# A nanobody against a thermonuclease family protein

The starting design is a nanobody (VHH) modelled against helices and adjoining loops of a thermonuclease family protein from Alphaproteobacteria.

Target sequence: MTRLALALFACLLAFPAQAQDCHSWPLESVYDGDSVRATVNGESTRIRVMGLDTPEMPPRAKCEAEKAGAYAARDRLRALSEGAAVTFCPDGKDRYGRTLAVMLIDGVDVAEILIAEGLAREYHGGRRQGWCG

Starting design: QVQLVETGGGLVQPGGSLRLSCAASGFTFSEYVMGWARQVPGKGLEWVSYISLLGFASYQDSVKGRFTISRDNAKSTVYLQMNSLKPEDTAVYYCATYPAYGLGGNGEASWGQGTQVTVSS

A model of the two together, with the target as the first chain:
Amino acid sequence: MTRLALALFACLLAFPAQAQDCHSWPLESVYDGDSVRATVNGESTRIRVMGLDTPEMPPRAKCEAEKAGAYAARDRLRALSEGAAVTFCPDGKDRYGRTLAVMLIDGVDVAEILIAEGLAREYHGGRRQGWCG
Amino acid sequence: QVQLVETGGGLVQPGGSLRLSCAASGFTFSEYVMGWARQVPGKGLEWVSYISLLGFASYQDSVKGRFTISRDNAKSTVYLQMNSLKPEDTAVYYCATYPAYGLGGNGEASWGQGTQVTVSS
């Protein structure tokens, strides 16, 4: 029993679940509700916030409803970030070279906050839906 | 089915105040983001204010600090308190309901019939 228990612990230690590294990179700016810039190892880096999609900013916005939603999502993310502990948990890059990361505000996923407020759609890749009906 | 009925418009002098109300029916009000837009003479339709499901408010820059949006889910009503009104605020004001995107909503906005606000000496 003790040697079997040691083998189980050794197997668990040999193949641990990979913990996602998370970093307190300084937030530089919020462009919209799913795009920010942060200082990553001294470099200004574009970050695509994972888990959500928000309406497009002008001039790409196609209607007043999309424009209103874009500004609301951006303004909310800015407000959430002020005076808060901001953390990024990176997970690769997208096809445009942006760093993909989960963004946490005081330990809470930004995607969960904006989706619960009706300001964003859950998004994990694939075809995006329009914002103008 | 969706109905949005705006009230509270009228004629007011510069520096005055108005409170707009929008009574909503035909949908589950608490599941929709709400807002105000306006049709300014000589300019297109423009958004004014937006309020999220949980009450976060956002404003166009030209009205920040003067206008306040609020919602009362129990009464299915959204409000726009307009203070320090200026002649350039003269417009037809529309209540709007916006899709709550987090539940896979279809993205279609709905509008009321509008209420006239005139700011003039």

All structures and binding calls here are predictions from modelling, not measurements. Numbering is sequential along each chain and follows no antibody scheme.

The binder's framework Trp47 and CDR2 residues Tyr50, Phe56 and Ser58 lie along the target helix spanning Glu64 to Ala79. Binder Ser52, Leu53 and Leu54 gather around target Glu117, while CDR3 reaches the target loops carrying Ala120 and Trp131. This design is the current lead at the outset, and each variant is built on whichever design leads at the time.

## CDR2 and the target helices

Ser58→Lys replaces a serine that rests against target Ala72 and hydrogen-bonds to target Asp75. Predicted effect on binding: a large impairment. The variant cannot be placed reliably. Lysine could in principle pair with aspartate, but its length probably suits this close contact poorly.

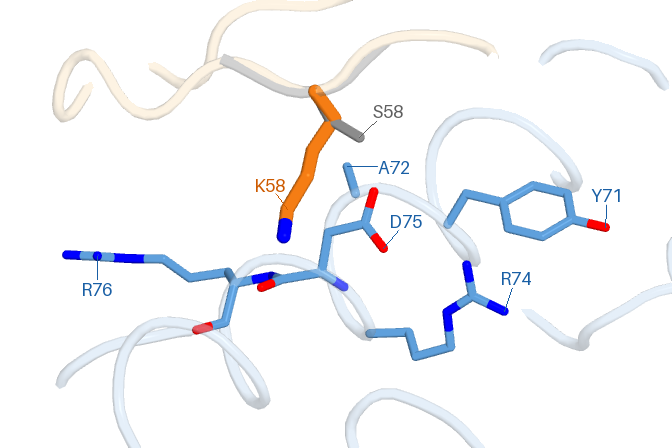
Ser58→Lys overlaid on the lead's pose near target Ala72 and Asp75, with the old side chain gray, the new one orange and target residues blue. The close-ups each come from a single predicted structure, whose polar contacts are dashed; the description keeps to bonds found in a majority of the models.

Leu54→Ile/Gly102→Thr changes a leucine touching target Glu117 and a CDR3 glycine whose backbone hydrogen-bonds to that of target Ala120. The computed call on binding is unfavorable. No dependable pose emerges. Both new side chains branch close to the backbone, and either could strain its loop.

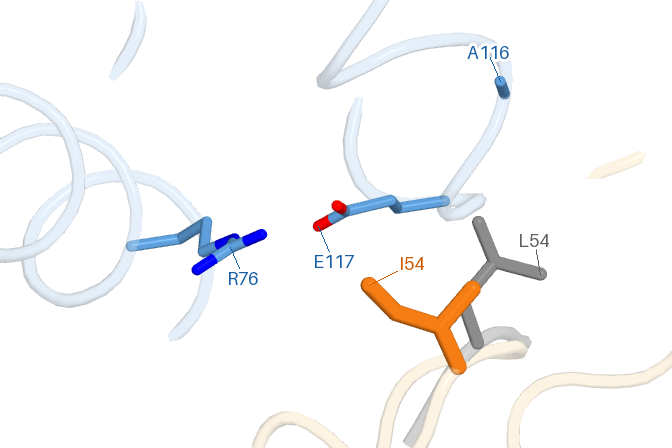
Leu54→Ile beside target Arg76, Ala116 and Glu117.

## CDR3 and the target's chain end

Gly102→Ser/Gly107→Pro alters two glycines that make backbone hydrogen bonds with target Ala120 and Gly133, respectively. Against the current lead, the pair is predicted to leave a much poorer binder. Its placement is uncertain. Proline lacks an amide hydrogen and both swaps restrict the backbone, so either may be responsible.

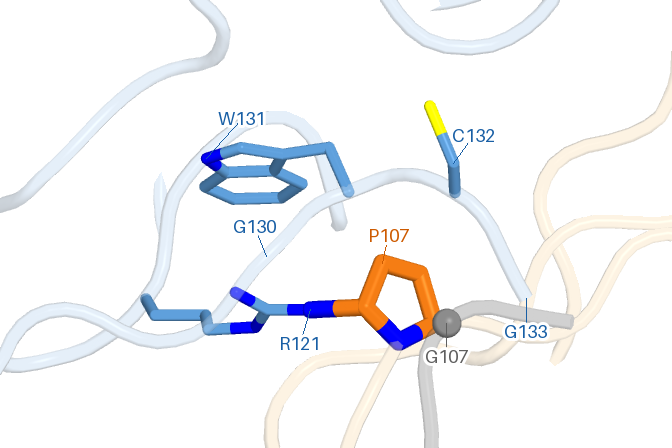
Gly107→Pro with target Arg121 and Gly130 through Gly133.

Tyr98→Arg/Ala109→Ile changes two neighbors of target Ala65: the tyrosine leans on it, and the alanine grazes it. The mutant is expected to bind far less avidly than the current lead. Its contacts are unresolved. A charge beside a nonpolar patch or the isoleucine's added bulk could explain the loss.

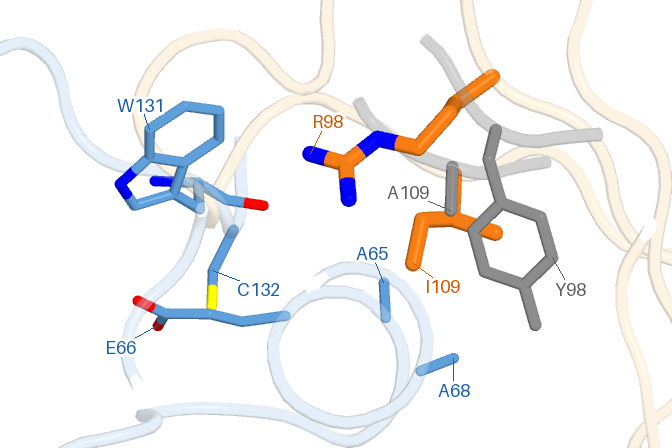
Tyr98→Arg/Ala109→Ile overlaid on the lead's pose near target Ala65, Glu66 and Trp131.

Gly107→Leu changes only the glycine bonded to the backbone of target Gly133. Predicted affinity: sharply worsened. The model finds no convincing pose. With the loop as it stands, leucine may be unable to take up the glycine's conformation.

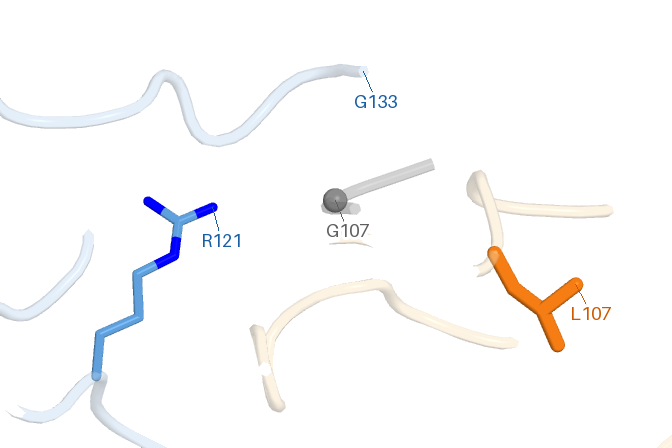
Gly107→Leu overlaid on the lead's pose beside target Arg121 and Gly133.

## Aromatic contacts and the surface around target Glu117

Phe56→Asp/Ala100→Gln replaces a ring lying across target Asp75, Arg76 and Ala79, and an alanine that brushes target Gly118. Relative to the current lead, it is predicted to be highly detrimental to binding. No pose is trustworthy. Losing the ring and bringing a negative charge near target Asp75 is a plausible cost, though the glutamine may contribute.

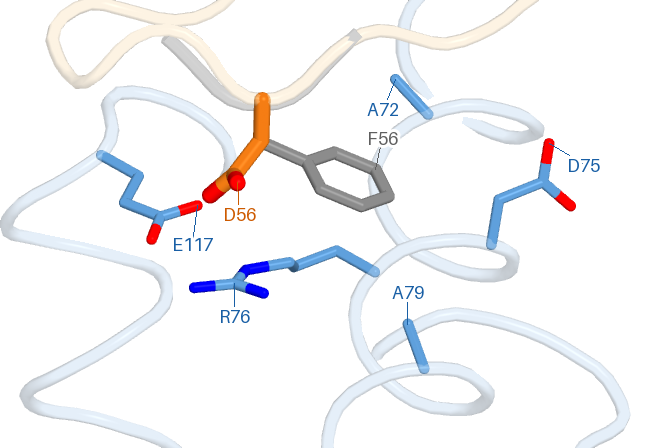
Phe56→Asp overlaid on the lead's pose against target Asp75, Arg76 and Ala79.

Phe56→Ala/Tyr101→Gln removes the same ring along with a CDR3 tyrosine nestled among target Pro55, Ala120, Arg121 and Trp131. Modelled effect on binding: a severe impairment. The binder's position is unclear. Two broad aromatic contacts probably go at once, and their shares cannot be separated.

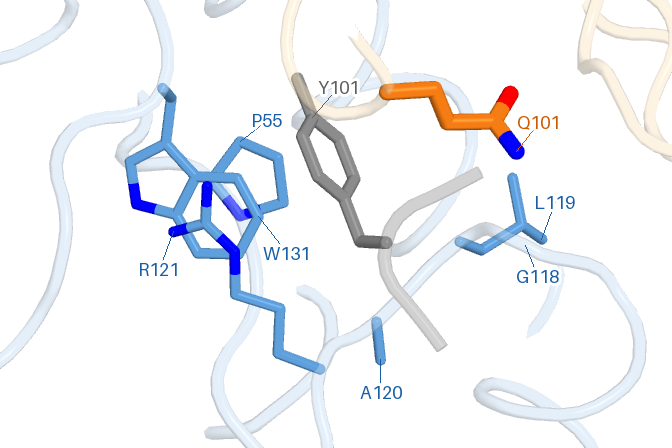
Tyr101→Gln overlaid on the lead's pose among target Pro55, Ala120, Arg121 and Trp131.

Ser52→Asn enlarges a CDR2 serine tucked against target Glu117 and Leu119. The computed call is strongly unfavorable. There is no reliable pose to inspect, but the site may depend on serine's particular size and hydroxyl.

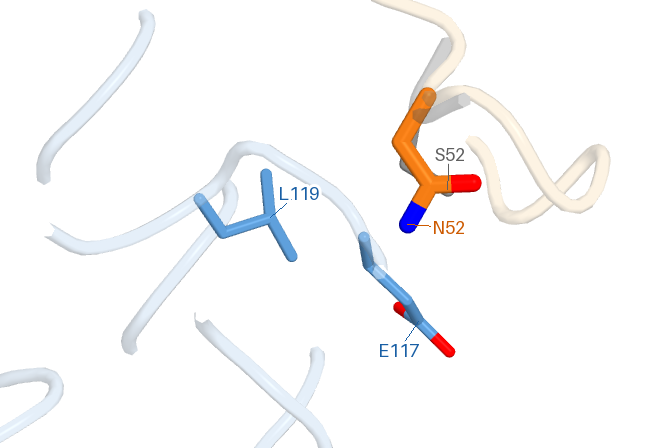
Ser52→Asn overlaid on the lead's pose beside target Glu117 and Leu119.

Ser52→Gly strips away that side chain next to target Glu117 and Leu119. Against the current lead, this is predicted to give a far poorer binder. Placement is again uncertain. Crowding cannot explain this loss, so the serine probably supplies useful contact or steadies CDR2.

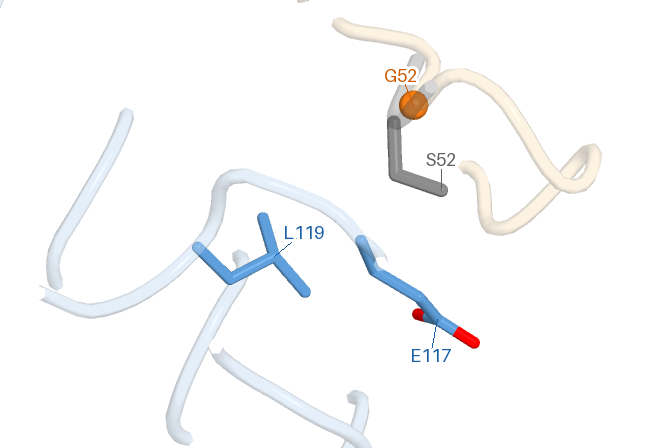
Ser52→Gly overlaid on the lead's pose beside target Glu117 and Leu119.

Val33→Ala/Tyr50→Asn shrinks a CDR1 valine touching target Gly118 and a tyrosine covering target Ala68, Gly69, Ala72 and Leu119. The mutant is expected to bind much less avidly than the current lead. It settles into no clear pose. Both swaps plausibly leave nonpolar surface uncovered, and neither is tested alone.

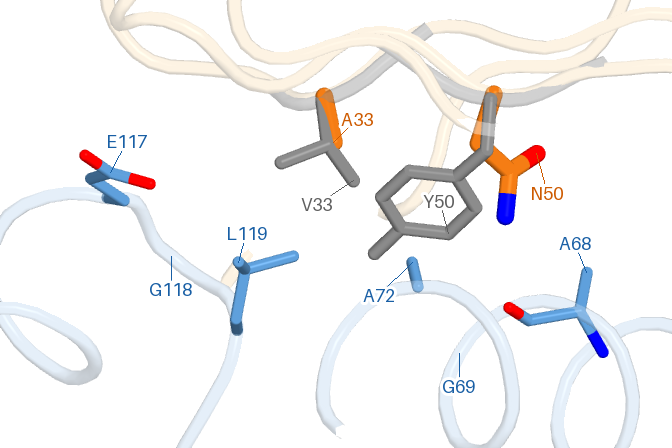
Val33→Ala/Tyr50→Asn overlaid on the lead's pose near target Ala68, Ala72, Gly118 and Leu119.

Ser52→Lys puts a long, positive side chain where serine meets target Glu117 and Leu119. Predicted affinity: greatly worsened. The model offers no firm pose, and thus no evidence of a salt bridge. As with asparagine and glycine, the likely cost is losing serine's close fit.

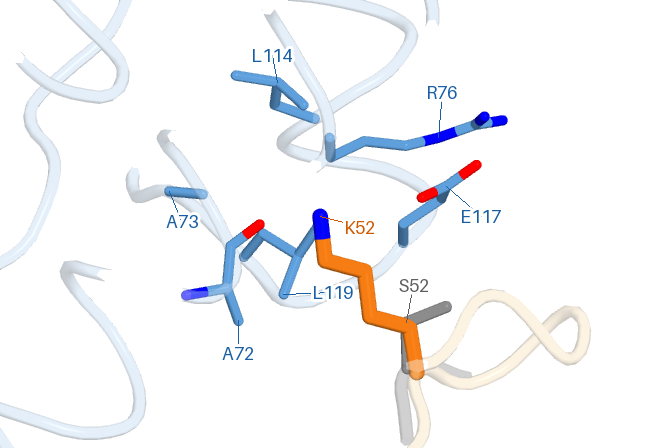
Ser52→Lys overlaid on the lead's pose among target Arg76, Leu114, Glu117 and Leu119.

## The far end of CDR3 and the center of CDR2

Ala109→Val, made on the still unchanged starting design, enlarges a residue that grazes target Ala65. It is predicted to be beneficial for binding, and the variant becomes the current lead.

Val109 also only skims target Ala65, so direct contact does not explain the gain. Elsewhere, binder Asn106 gains a backbone hydrogen bond with target Gly133, and binder Lys64 comes near the like-charged target Arg74. Valine may shift CDR3 into a better register, enough to outweigh any repulsion.

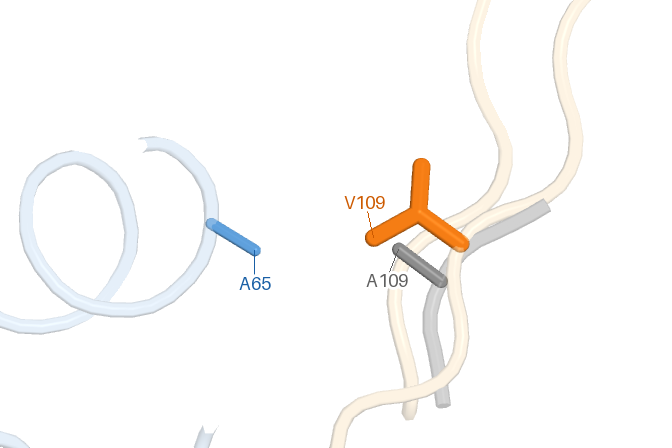
Ala109→Val beside target Ala65.

Ser52→Asn returns on the Val109 lead, where the serine touches target Leu119 and hydrogen-bonds to target Glu117. Predicted effect on binding: a large impairment. No credible pose results. The same loss in two backgrounds suggests that an amide cannot stand in for this hydroxyl.

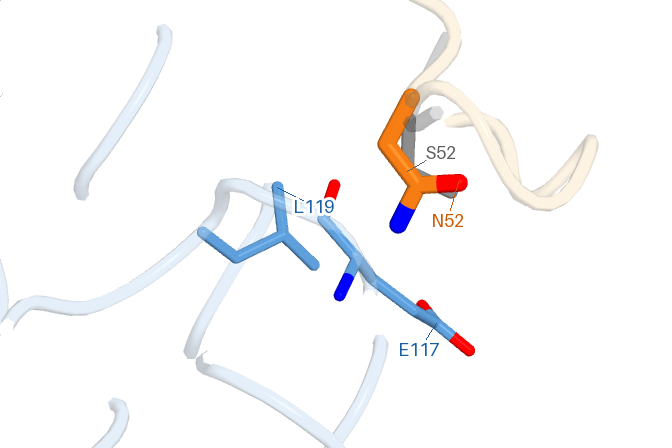
Ser52→Asn overlaid on the lead's pose next to target Glu117 and Leu119.

Asn106→Pro/Gly107→Leu changes the asparagine bonded to the backbone of target Gly133 and a glycine that now only brushes target Trp131, Cys132 and Gly133. The computed call is favorable, and both swaps join Val109 in the current lead.

Leu107 rests against target Cys132, Pro106 makes no lasting target contact, and binder Gly105 loses its backbone hydrogen bond to target Arg121. Because Gly107→Leu alone fares badly on the starting design, its effect appears to depend on context. Pro106, Val109 or both may shape the loop so that leucine can make a nonpolar contact.

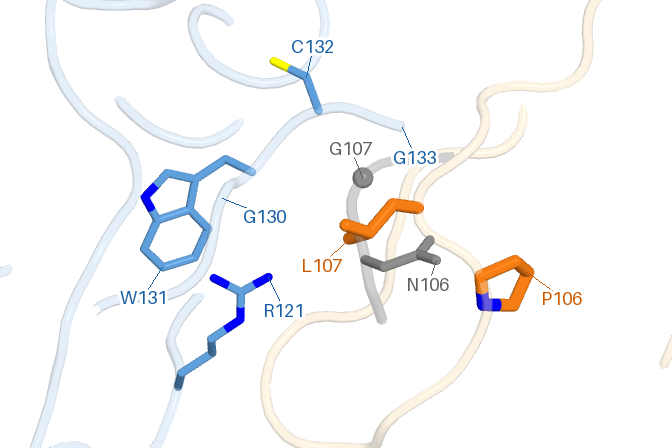
Asn106→Pro/Gly107→Leu with target Arg121, Trp131, Cys132 and Gly133.

## The helix face around target Asp75

Phe56→Tyr/Gly102→Ser adds a hydroxyl to the ring on target Asp75, Arg76 and Ala79, and a side chain to a glycine now lightly touching target Ala120 and Arg121. Against the current lead, it is predicted to leave a much poorer binder. Without a dependable pose, either an altered ring fit or a constrained CDR3 could be the cause.

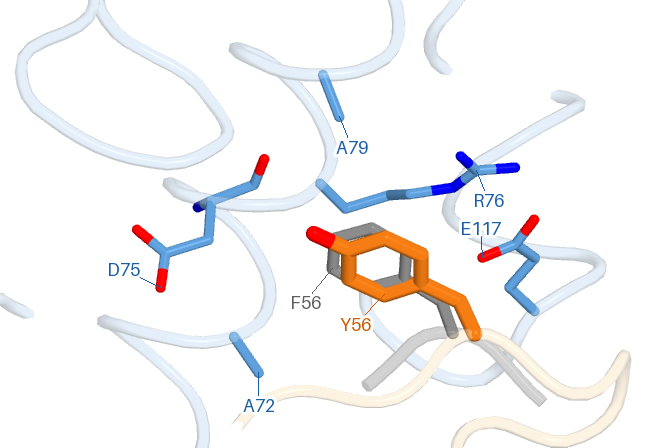
Phe56→Tyr near target Asp75, Arg76 and Ala79.

Phe56→Tyr alone isolates the change to the ring on target Asp75, Arg76 and Ala79. The mutant is expected to bind less avidly than the current lead, which stays in place.

Tyr56 keeps those contacts and adds a hydrogen bond to the backbone of target Asp75, so the contacts do not explain the loss. Removing water from the hydroxyl may cost more than the bond returns. The drop is smaller than for the preceding pair, suggesting that Gly102→Ser does harm of its own.

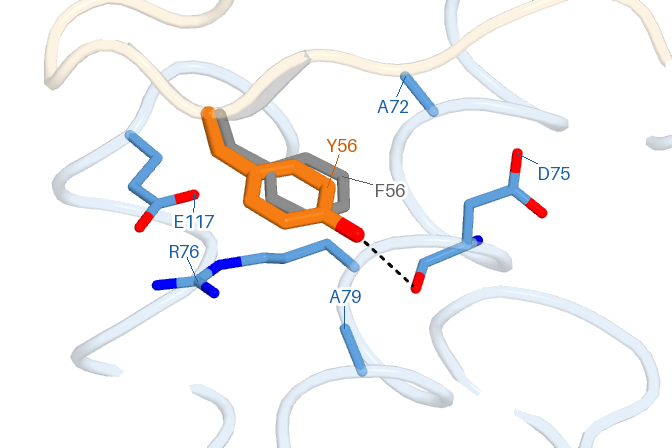
Phe56→Tyr with target Ala72, Asp75, Arg76, Ala79 and Glu117.

## The whole interface

The best design carries Asn106→Pro/Gly107→Leu/Ala109→Val. It is predicted to bind far better than the start, with moderate confidence in the modelled interface.

Final design: QVQLVETGGGLVQPGGSLRLSCAASGFTFSEYVMGWARQVPGKGLEWVSYISLLGFASYQDSVKGRFTISRDNAKSTVYLQMNSLKPEDTAVYYCATYPAYGLGGPLEVSWGQGTQVTVSS

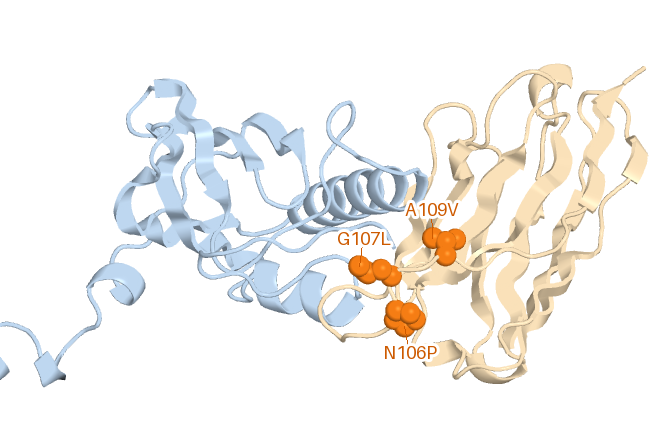
The final complex, with the target pale blue, the binder pale orange and the side chains from Asn106→Pro/Gly107→Leu/Ala109→Val as orange spheres.

The predictions favor aromatic cover along the target's Glu64 to Ala79 helix, supplied by binder Trp47, Tyr50, Phe56 and Tyr98, with Tyr101 reaching target Pro55 and Trp131. Only Phe56 is swapped alone, and there the plain ring beats tyrosine. Support for the tyrosines comes from contacts and paired swaps, and for Trp47 from contacts only.

They also favor small hydroxyl side chains at binder positions 52 and 58, hydrogen-bonded to target Glu117 and Asp75. Binder Leu53 adds a backbone bond to target Glu117, and binder Lys64 forms a salt bridge with target Asp75. In CDR3, the preferred arrangement keeps Gly102 and combines Val109 with Pro106 and a nonpolar Leu107 against target Cys132.

The models argue against lysine at binder position 52 or 58 despite the nearby acids, against enlarging or removing the Ser52 side chain, and against introducing Leu107 without the accompanying loop changes.